The target is the phage head-tail joining protein from Rosistilla: MKSKRRIGRLRHRVTIKRRSIEYDEVGQVTETYTDVKTVAAAIDTYGGKNLAQQGVADASLIVTIRHLAGLTPYDLLACRGETLYIGAIIDPDPDHPRRWLEVYCSKEPFENVED

The starting antibody Fv, numbered sequentially along each chain: VH: DVQLQESGPSLVKPSQTLSLTCSVTGDLSLISGVSWIRKFPGNRLEYMGYVDDHDDAEYNPSLKSRISITRDTSKNQYYLDLNSVTTEDTATYYCANYFLDYWGQGTLVTVSA VL: DIVLTQSPATLSVTPGNSVSLSCRASQSVDIFLHWYQQKSHESPRLLIKYASERVSGIPSRFRGRGRGTRFRLSINSVETEDFGMYFCQQSDDPPYTFGGGTKLEIK

In silico complex, binder last:
């Protein structure tokens, strides 16, 4: 199978940005992002039908990287000056876990559900 | 910016194990894994293998029975071990990042009795 | 293993003239073909990645083209600092092999 899940075919450089929340003396929240790591990635643009089947209907991109621990939907991905927002993080192969991640992303922040 | 630097012996006897270290300094986010490449006399380059940030390694089949590439994350070091060397393993050895856009300076290793 | 065949083995040129170096792959590597320059006593220097993408800081006189099995590196108006070895390398299927190189030398 010729897939994006080959290390030599990961042609993009994607930086993981980790959110930190700080509280000041009066309880005010300060949010910052720091660069954690830059990894090789493949990036695919998908239509909504395929992404809805994965439960991430608002995502428009799938970023494929080697498996790494600690990535959460609160992290951001940066690529070529653009910010990619994380909707879901999937380990795509149940027979070979912890080898790859498929990260379902959007170029726009995911909308919050109002009460 | 990131710097890689190879270190280890410059002379190894036949049948011994060649052991080299790649030390990485600077912006570690540029690394993504380390490859080892060697250049033989006569300007032939051979990709030897790599180890990634998950400790997964992939080796050139021509070396598979003799090669090991590992890392120590606490020291930001990567290691090449090549067993049972012969004079045909005389070469300049390089470490490089995954994208092969950052290379060490290279270290010449001579295998001689 | 994917074999990369570079031609010619040696290319003699007068500075100011343009040249084209060839790399042929034994099977398709799509766009996953890269070009390196290596001068005497230096490490390889990445010039072109993914067939045609010039690395930051590489002069515009260097141009890569190709897809699949046939690739070329062009150098328009060769300068004296351009002389040395040129290698292609594929990253499509391991092991990530190099071509045998083309020596660019002064005529």

Every structure and outcome here is a computed prediction, and none comes from an experiment.

VH Y102, in CDR-H3, has no lasting contact with the target. Does the VH Y102T variant bind less well than its parent, the starting design? No, it is predicted to bind about as well, and the parent stays. Threonine makes no steady contact either, which probably explains the tie, even though VL D92 picks up target K2.

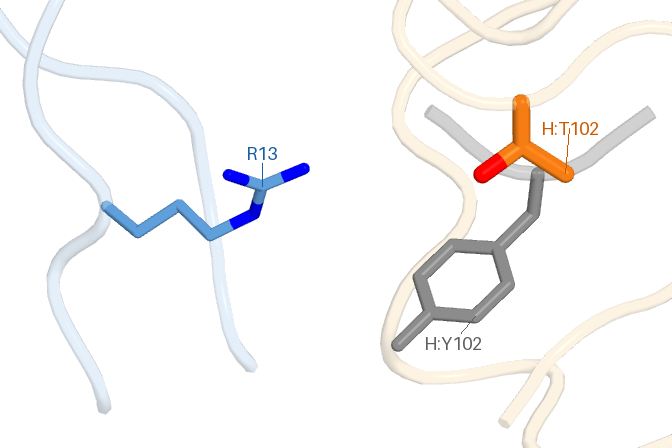
VH Y102T near target R13, with the old side chain gray, the new one orange and the target blue. These views use one predicted model apiece and draw its polar contacts as dashes; the text follows the consensus of the predictions, so the two can differ.

VH Y50 rests on target I7, VH F99 on target R13 and A40, and VL Y50 on target R11. If built, would a variant with VH Y50F, VH F99I and VL Y50T beat the parent? Most likely, by the prediction, so it becomes the new parent. VH F50 and VL T50 keep the same partners, while VH I99 forms a backbone hydrogen bond with target R11, which VL H34 and K49 now reach too. Closer engagement of that arginine may help, but no single change can claim the credit.

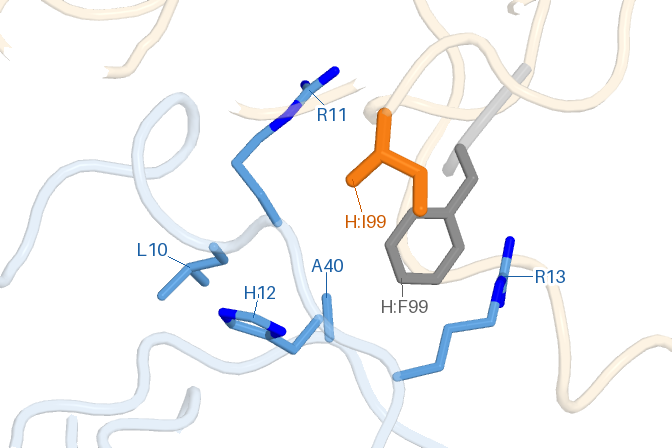
VH F99I beside target R11, R13 and A40.

In CDR-H1, VH S29 only grazes target T38. Is VH S29T likely to make the binder stickier? Yes, it is predicted to, and the change is kept. Threonine sits against target V36 and hydrogen bonds to target T38, backbone to backbone. VH I31 and S32 add bonds to target K37 and T38, though VH I99 loses its bond to target R11. Beta-branched threonine favors an extended backbone, which may align the loop with this target strand.

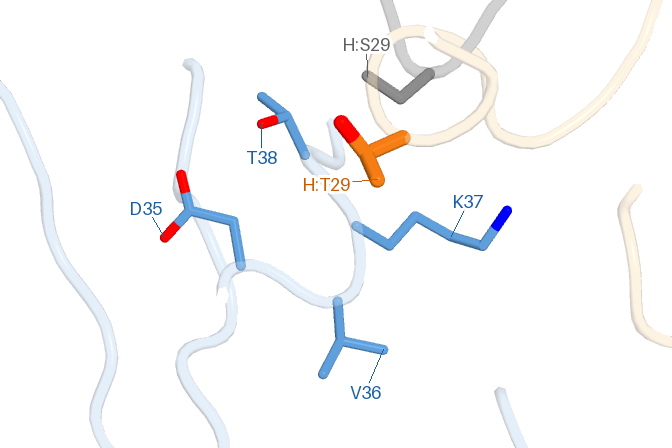
VH S29T along target D35 through T38.

VH H54 touches target H67 and R98, VH Y98 bonds to the backbone of target A40, and VL S91 and Y96 bond to that of target G8. Do VH H54K, VH Y98G, VL S91D and VL Y96F make a weaker or stronger partner? Far weaker, in the prediction. No reliable pose emerges, so the cause is uncertain, but removing several hydrogen-bonding hydroxyls while placing lysine near an arginine could plausibly undo the fit.

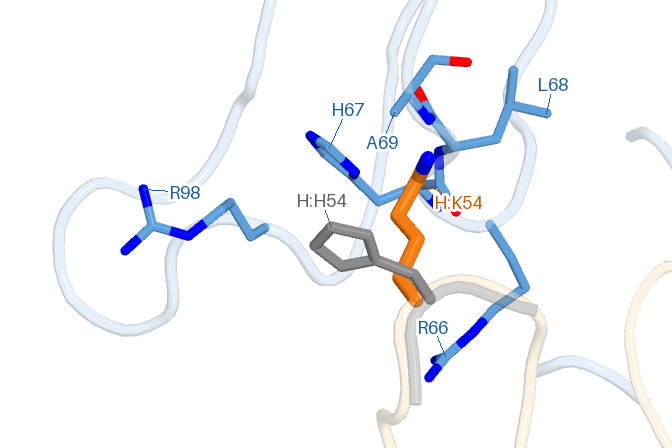
VH H54K, overlaid on the parent's pose, near target R66, H67 and R98.

VH Y98 also leans on target A40, while in CDR-L1, VL F32 rests on target R9 and VL D30 skims it. Does a variant with VH Y98F, VL D30P and VL F32L bind less well than the parent? Yes, its predicted binding is much poorer, with no trustworthy placement. The missing hydroxyl, the lost ring or a proline-constrained loop could each be responsible.

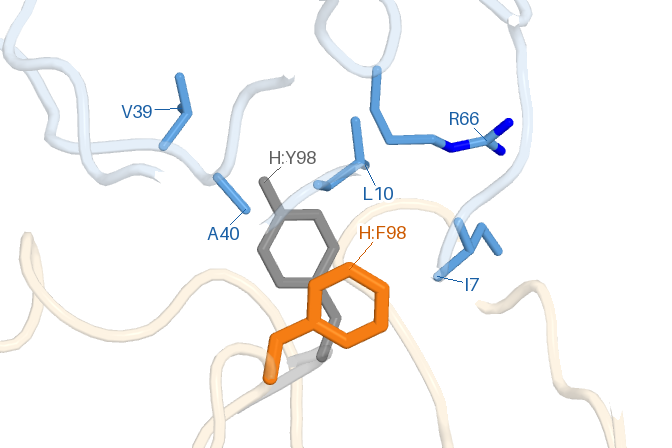
VH Y98F among target I7, V39, A40 and R66.

VH F50 lies against target I7 and R66, and VH Y98 and I99 both meet target A40. Would combining VH F50Y, Y98E and I99F beat the parent? Probably not; it is predicted to fall short. VH F99 spreads over target R13, V39 and A40, but VH E98 hardly reaches target A40 and VH Y50 keeps only target I7. VL Y96 also loses its bond to target G8. These losses may outweigh the phenylalanine's broader packing.

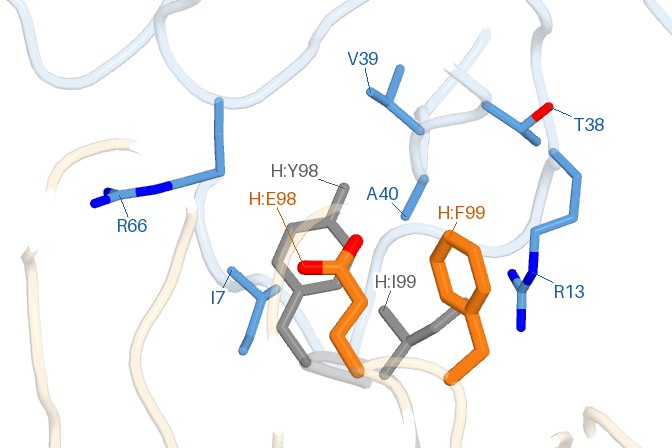
VH I99F and Y98E near target R13, V39 and A40.

In CDR-H2, VH D52 forms a salt bridge with target R66. Is VH D52W likely to make the binder stickier? No, predicted binding is about unchanged, so the aspartate stays. Tryptophan lies against target R66 and bonds to the backbone of target H67. That may just offset losing the salt bridge and contacts from VH S32 and F50.

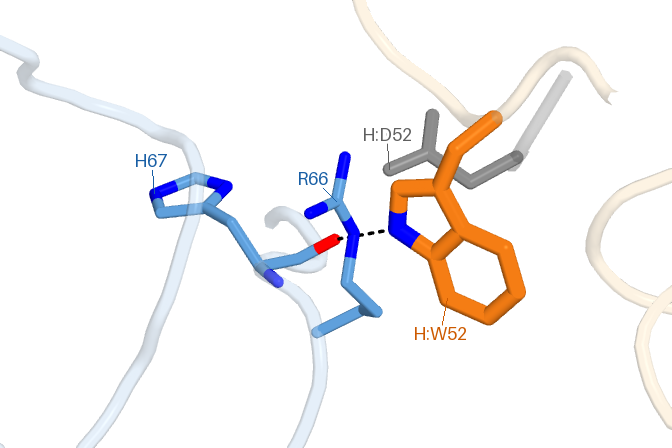
VH D52W beside target R66 and H67.

Does VH D52P, which removes the same bridge to target R66, make a weaker or stronger partner? Much weaker, the prediction suggests, and no convincing complex forms. Proline offers neither aspartate's charge nor tryptophan's broad face to the arginine, and it may also distort the loop.

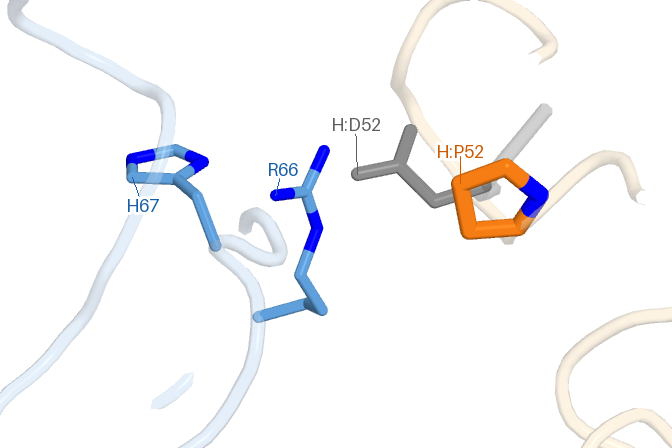
VH D52P beside target R66 and H67.

VL Y96, in CDR-L3, covers target I7 and G8 and hydrogen bonds to the glycine's backbone. Does VL Y96F bind less well than the parent? Yes, it is expected to. Phenylalanine retains only the packing on target G8, and VH E58 loses a salt bridge to target R66. Dropping the hydroxyl with nothing added in return seems to loosen the fit.

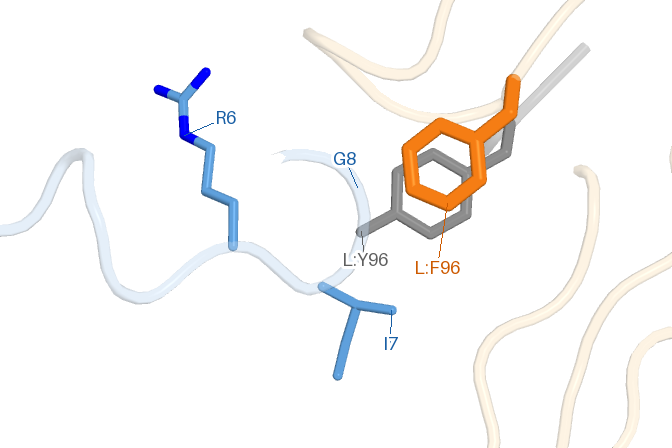
VL Y96F against target R6, I7 and G8.

VL F32 lays its ring on target R9. Assuming VL F32I were built, would it beat the parent? Probably not, as its modelled binding is weaker. Isoleucine still touches target R9, but VH contacts with target R66 and R99 thin out. A flat ring may suit arginine better than a branched chain, though the local contacts do not settle this.

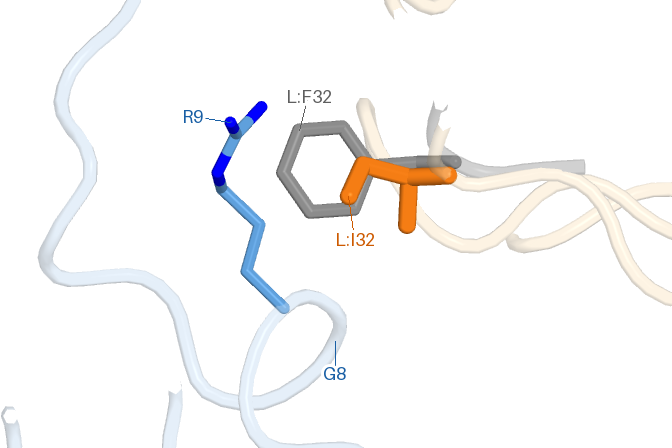
VL F32I near target G8 and R9, with the parent overlaid on the variant's pose.

VH D52 and VL D93 pair with target R66 and R6 respectively, and VL D30 brushes target R9. Are VH D52Y, VL D30I and VL D93A together likely to make the binder stickier? No, it is predicted to be far less sticky, with no dependable pose. Since VH position 52 tolerates tryptophan, the combined loss of acids facing an arginine-rich surface is a likelier cause than the new ring alone.

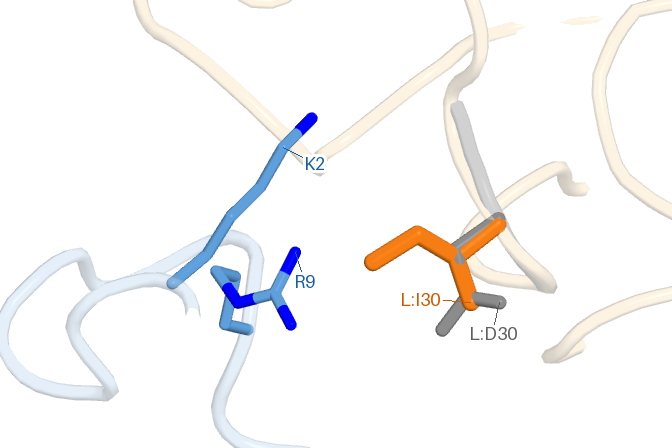
VL D30I, overlaid on the parent's pose, near target K2 and R9.

VH D56, in CDR-H2, makes salt bridges to target R66 and R99. Is VH D56Y a weaker or stronger partner? Weaker, as modelled. Tyrosine rests on target R66 but replaces neither bridge, and VH E58 loses its own bridge to that arginine. This spot seems to call for a negative charge.

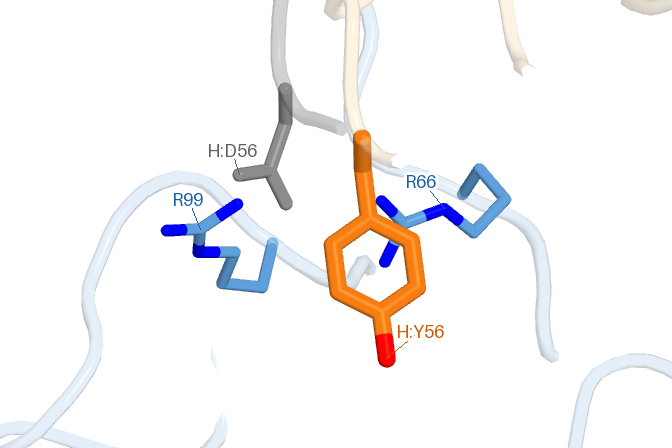
VH D56Y beside target R66 and R99.

VL Y96 still holds target I7 and G8 through packing and a hydrogen bond. Does VL Y96W bind less well than the parent? No, it is predicted to bind better, and it takes over as parent. Tryptophan gives up the bond but, unlike phenylalanine, covers both residues, and VL D92 gains a backbone hydrogen bond with target R9. A larger ring can apparently make up for the hydroxyl.

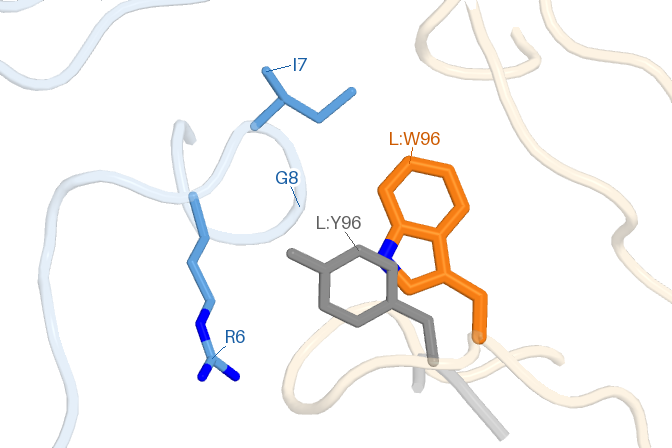
VL Y96W against target R6, I7 and G8.

Now VH L28 grazes target K37, VH Y98 touches target I7 and bonds to A40, VH I99 meets target R13 and A40, and VL W96 covers target I7 and G8. Would a variant with VH L28A, VH Y98R, VH I99F and VL W96Y beat the parent? Most likely yes, the prediction says, and all four changes carry forward.

The pose shifts. VH F99 spans target R13, T38, V39 and A40, while VH R98 and VL Y96 bond to the target backbone at I7 and G8 respectively. VH A28 has no steady partner, and VL F32 leaves target R9. Broad packing plus backbone bonds may explain the gain, but the changes cannot be separated.

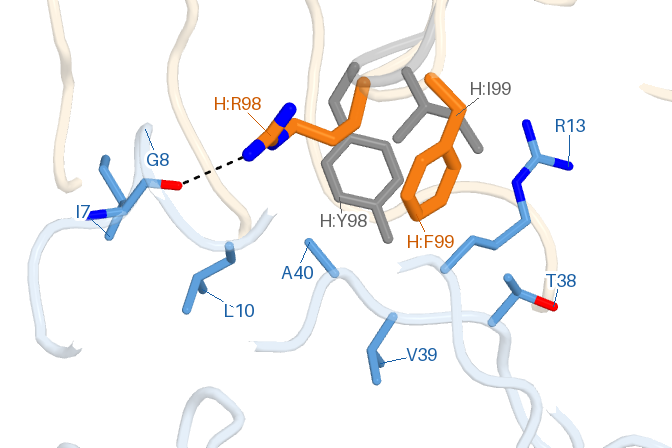
VH I99F and Y98R near target I7, R13 and T38 through A40, with the parent overlaid on the variant's pose.

In this pose VH D52 pairs with target R66, VL I31 touches target R80, and VL S91 just reaches target R11. Are VH D52R, VL I31L and VL S91T likely to make the binder stickier? No, predicted binding drops sharply, and the placement becomes uncertain. Repulsion between VH R52 and target R66 is the natural suspect, although the VL changes may contribute.

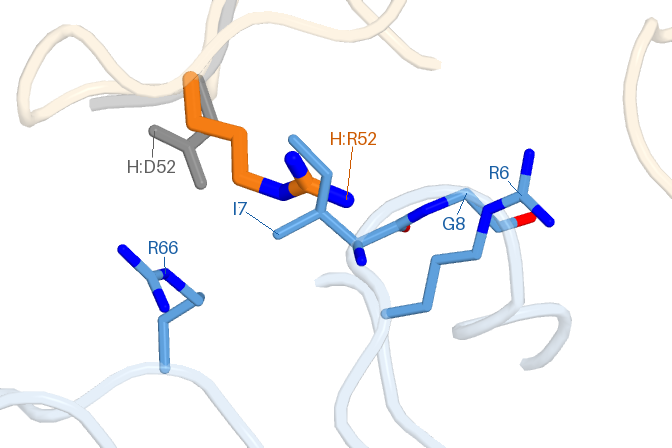
VH D52R, overlaid on the parent's pose, near target I7 and R66.

VH D53 pairs with target K37 and VL D92 with target R11, while the framework residue VL K49 sits near the like-charged target R13. Do VH D53E, VL K49R and VL D92Y make a weaker or stronger partner? A far weaker one is predicted, without a credible pose. Losing the bridge to target R11 may matter most, since the other two changes preserve charge, but their extra bulk could also interfere.

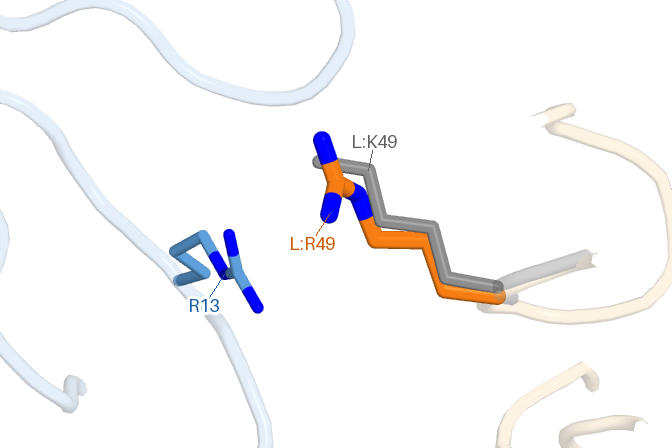
VL K49R, overlaid on the parent's pose, near target R13.

VH F50, in CDR-H2, nestles against target I7 and G8. Does VH F50Y bind less well than the parent? Yes, by the prediction, so phenylalanine stays. Tyrosine keeps target I7 but loses G8, and although VH R98 gains a bond to target L10, VH E58 stops packing against target R6. The added hydroxyl probably fits poorly in this snug spot.

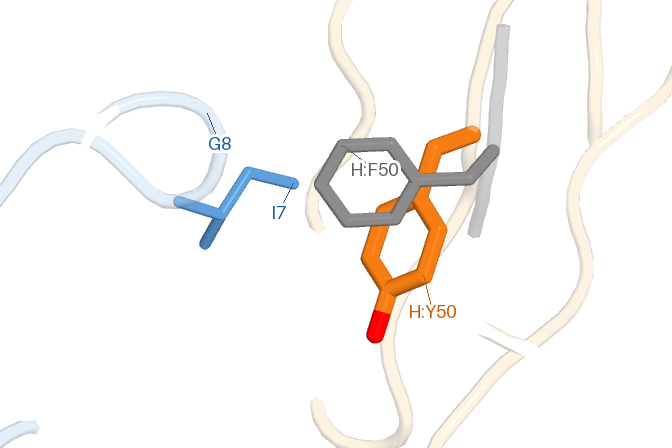
VH F50Y against target I7 and G8.

The best design, predicted to bind far better than the start, differs from it by VH L28A, S29T, Y50F and Y98R and by VL Y50T: VH: DVQLQESGPSLVKPSQTLSLTCSVTGDATLISGVSWIRKFPGNRLEYMGFVDDHDDAEYNPSLKSRISITRDTSKNQYYLDLNSVTTEDTATYYCANRFLDYWGQGTLVTVSA VL: DIVLTQSPATLSVTPGNSVSLSCRASQSVDIFLHWYQQKSHESPRLLIKTASERVSGIPSRFRGRGRGTRFRLSINSVETEDFGMYFCQQSDDPPYTFGGGTKLEIK

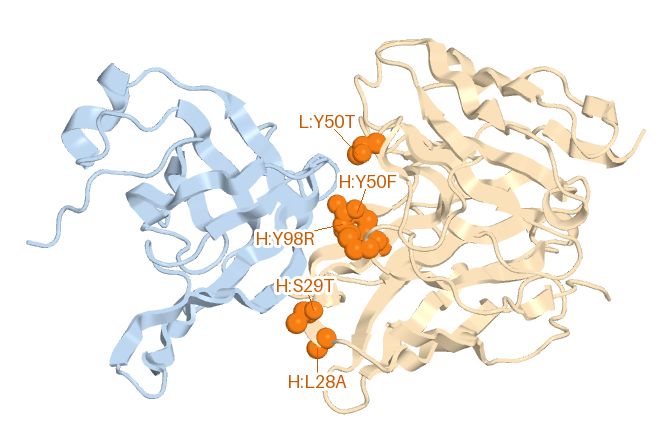
The final complex, with the target pale blue, the binder pale orange and the changed side chains as orange spheres.

The predictions favor a binder that meets this target's positive charges with acids: VH D52 and D56 at target R66, with the latter also reaching target R99, VH D53 at target K37, VH E58 at target R6, VH D101 at target R13, and VL D92 and D93 at target R11 and R9. VH D56 has the most direct support, while VH position 52 also accepts tryptophan.

They also favor rings and backbone hydrogen bonds. The target's I7 and G8 loop suits phenylalanine at VH 50 and tyrosine or tryptophan at VL 96, and its V36 to T38 strand suits threonine at VH 29. VH R98 and F99 add a backbone bond and broad packing, though their support comes only from combined changes.

The predictions argue against proline at VH 52, tyrosine at VH 50 or 56, phenylalanine at VL 96 and isoleucine at VL 32. With less certainty about the individual culprits, they also warn against stripping away acids or facing the target's arginines with new positive charges.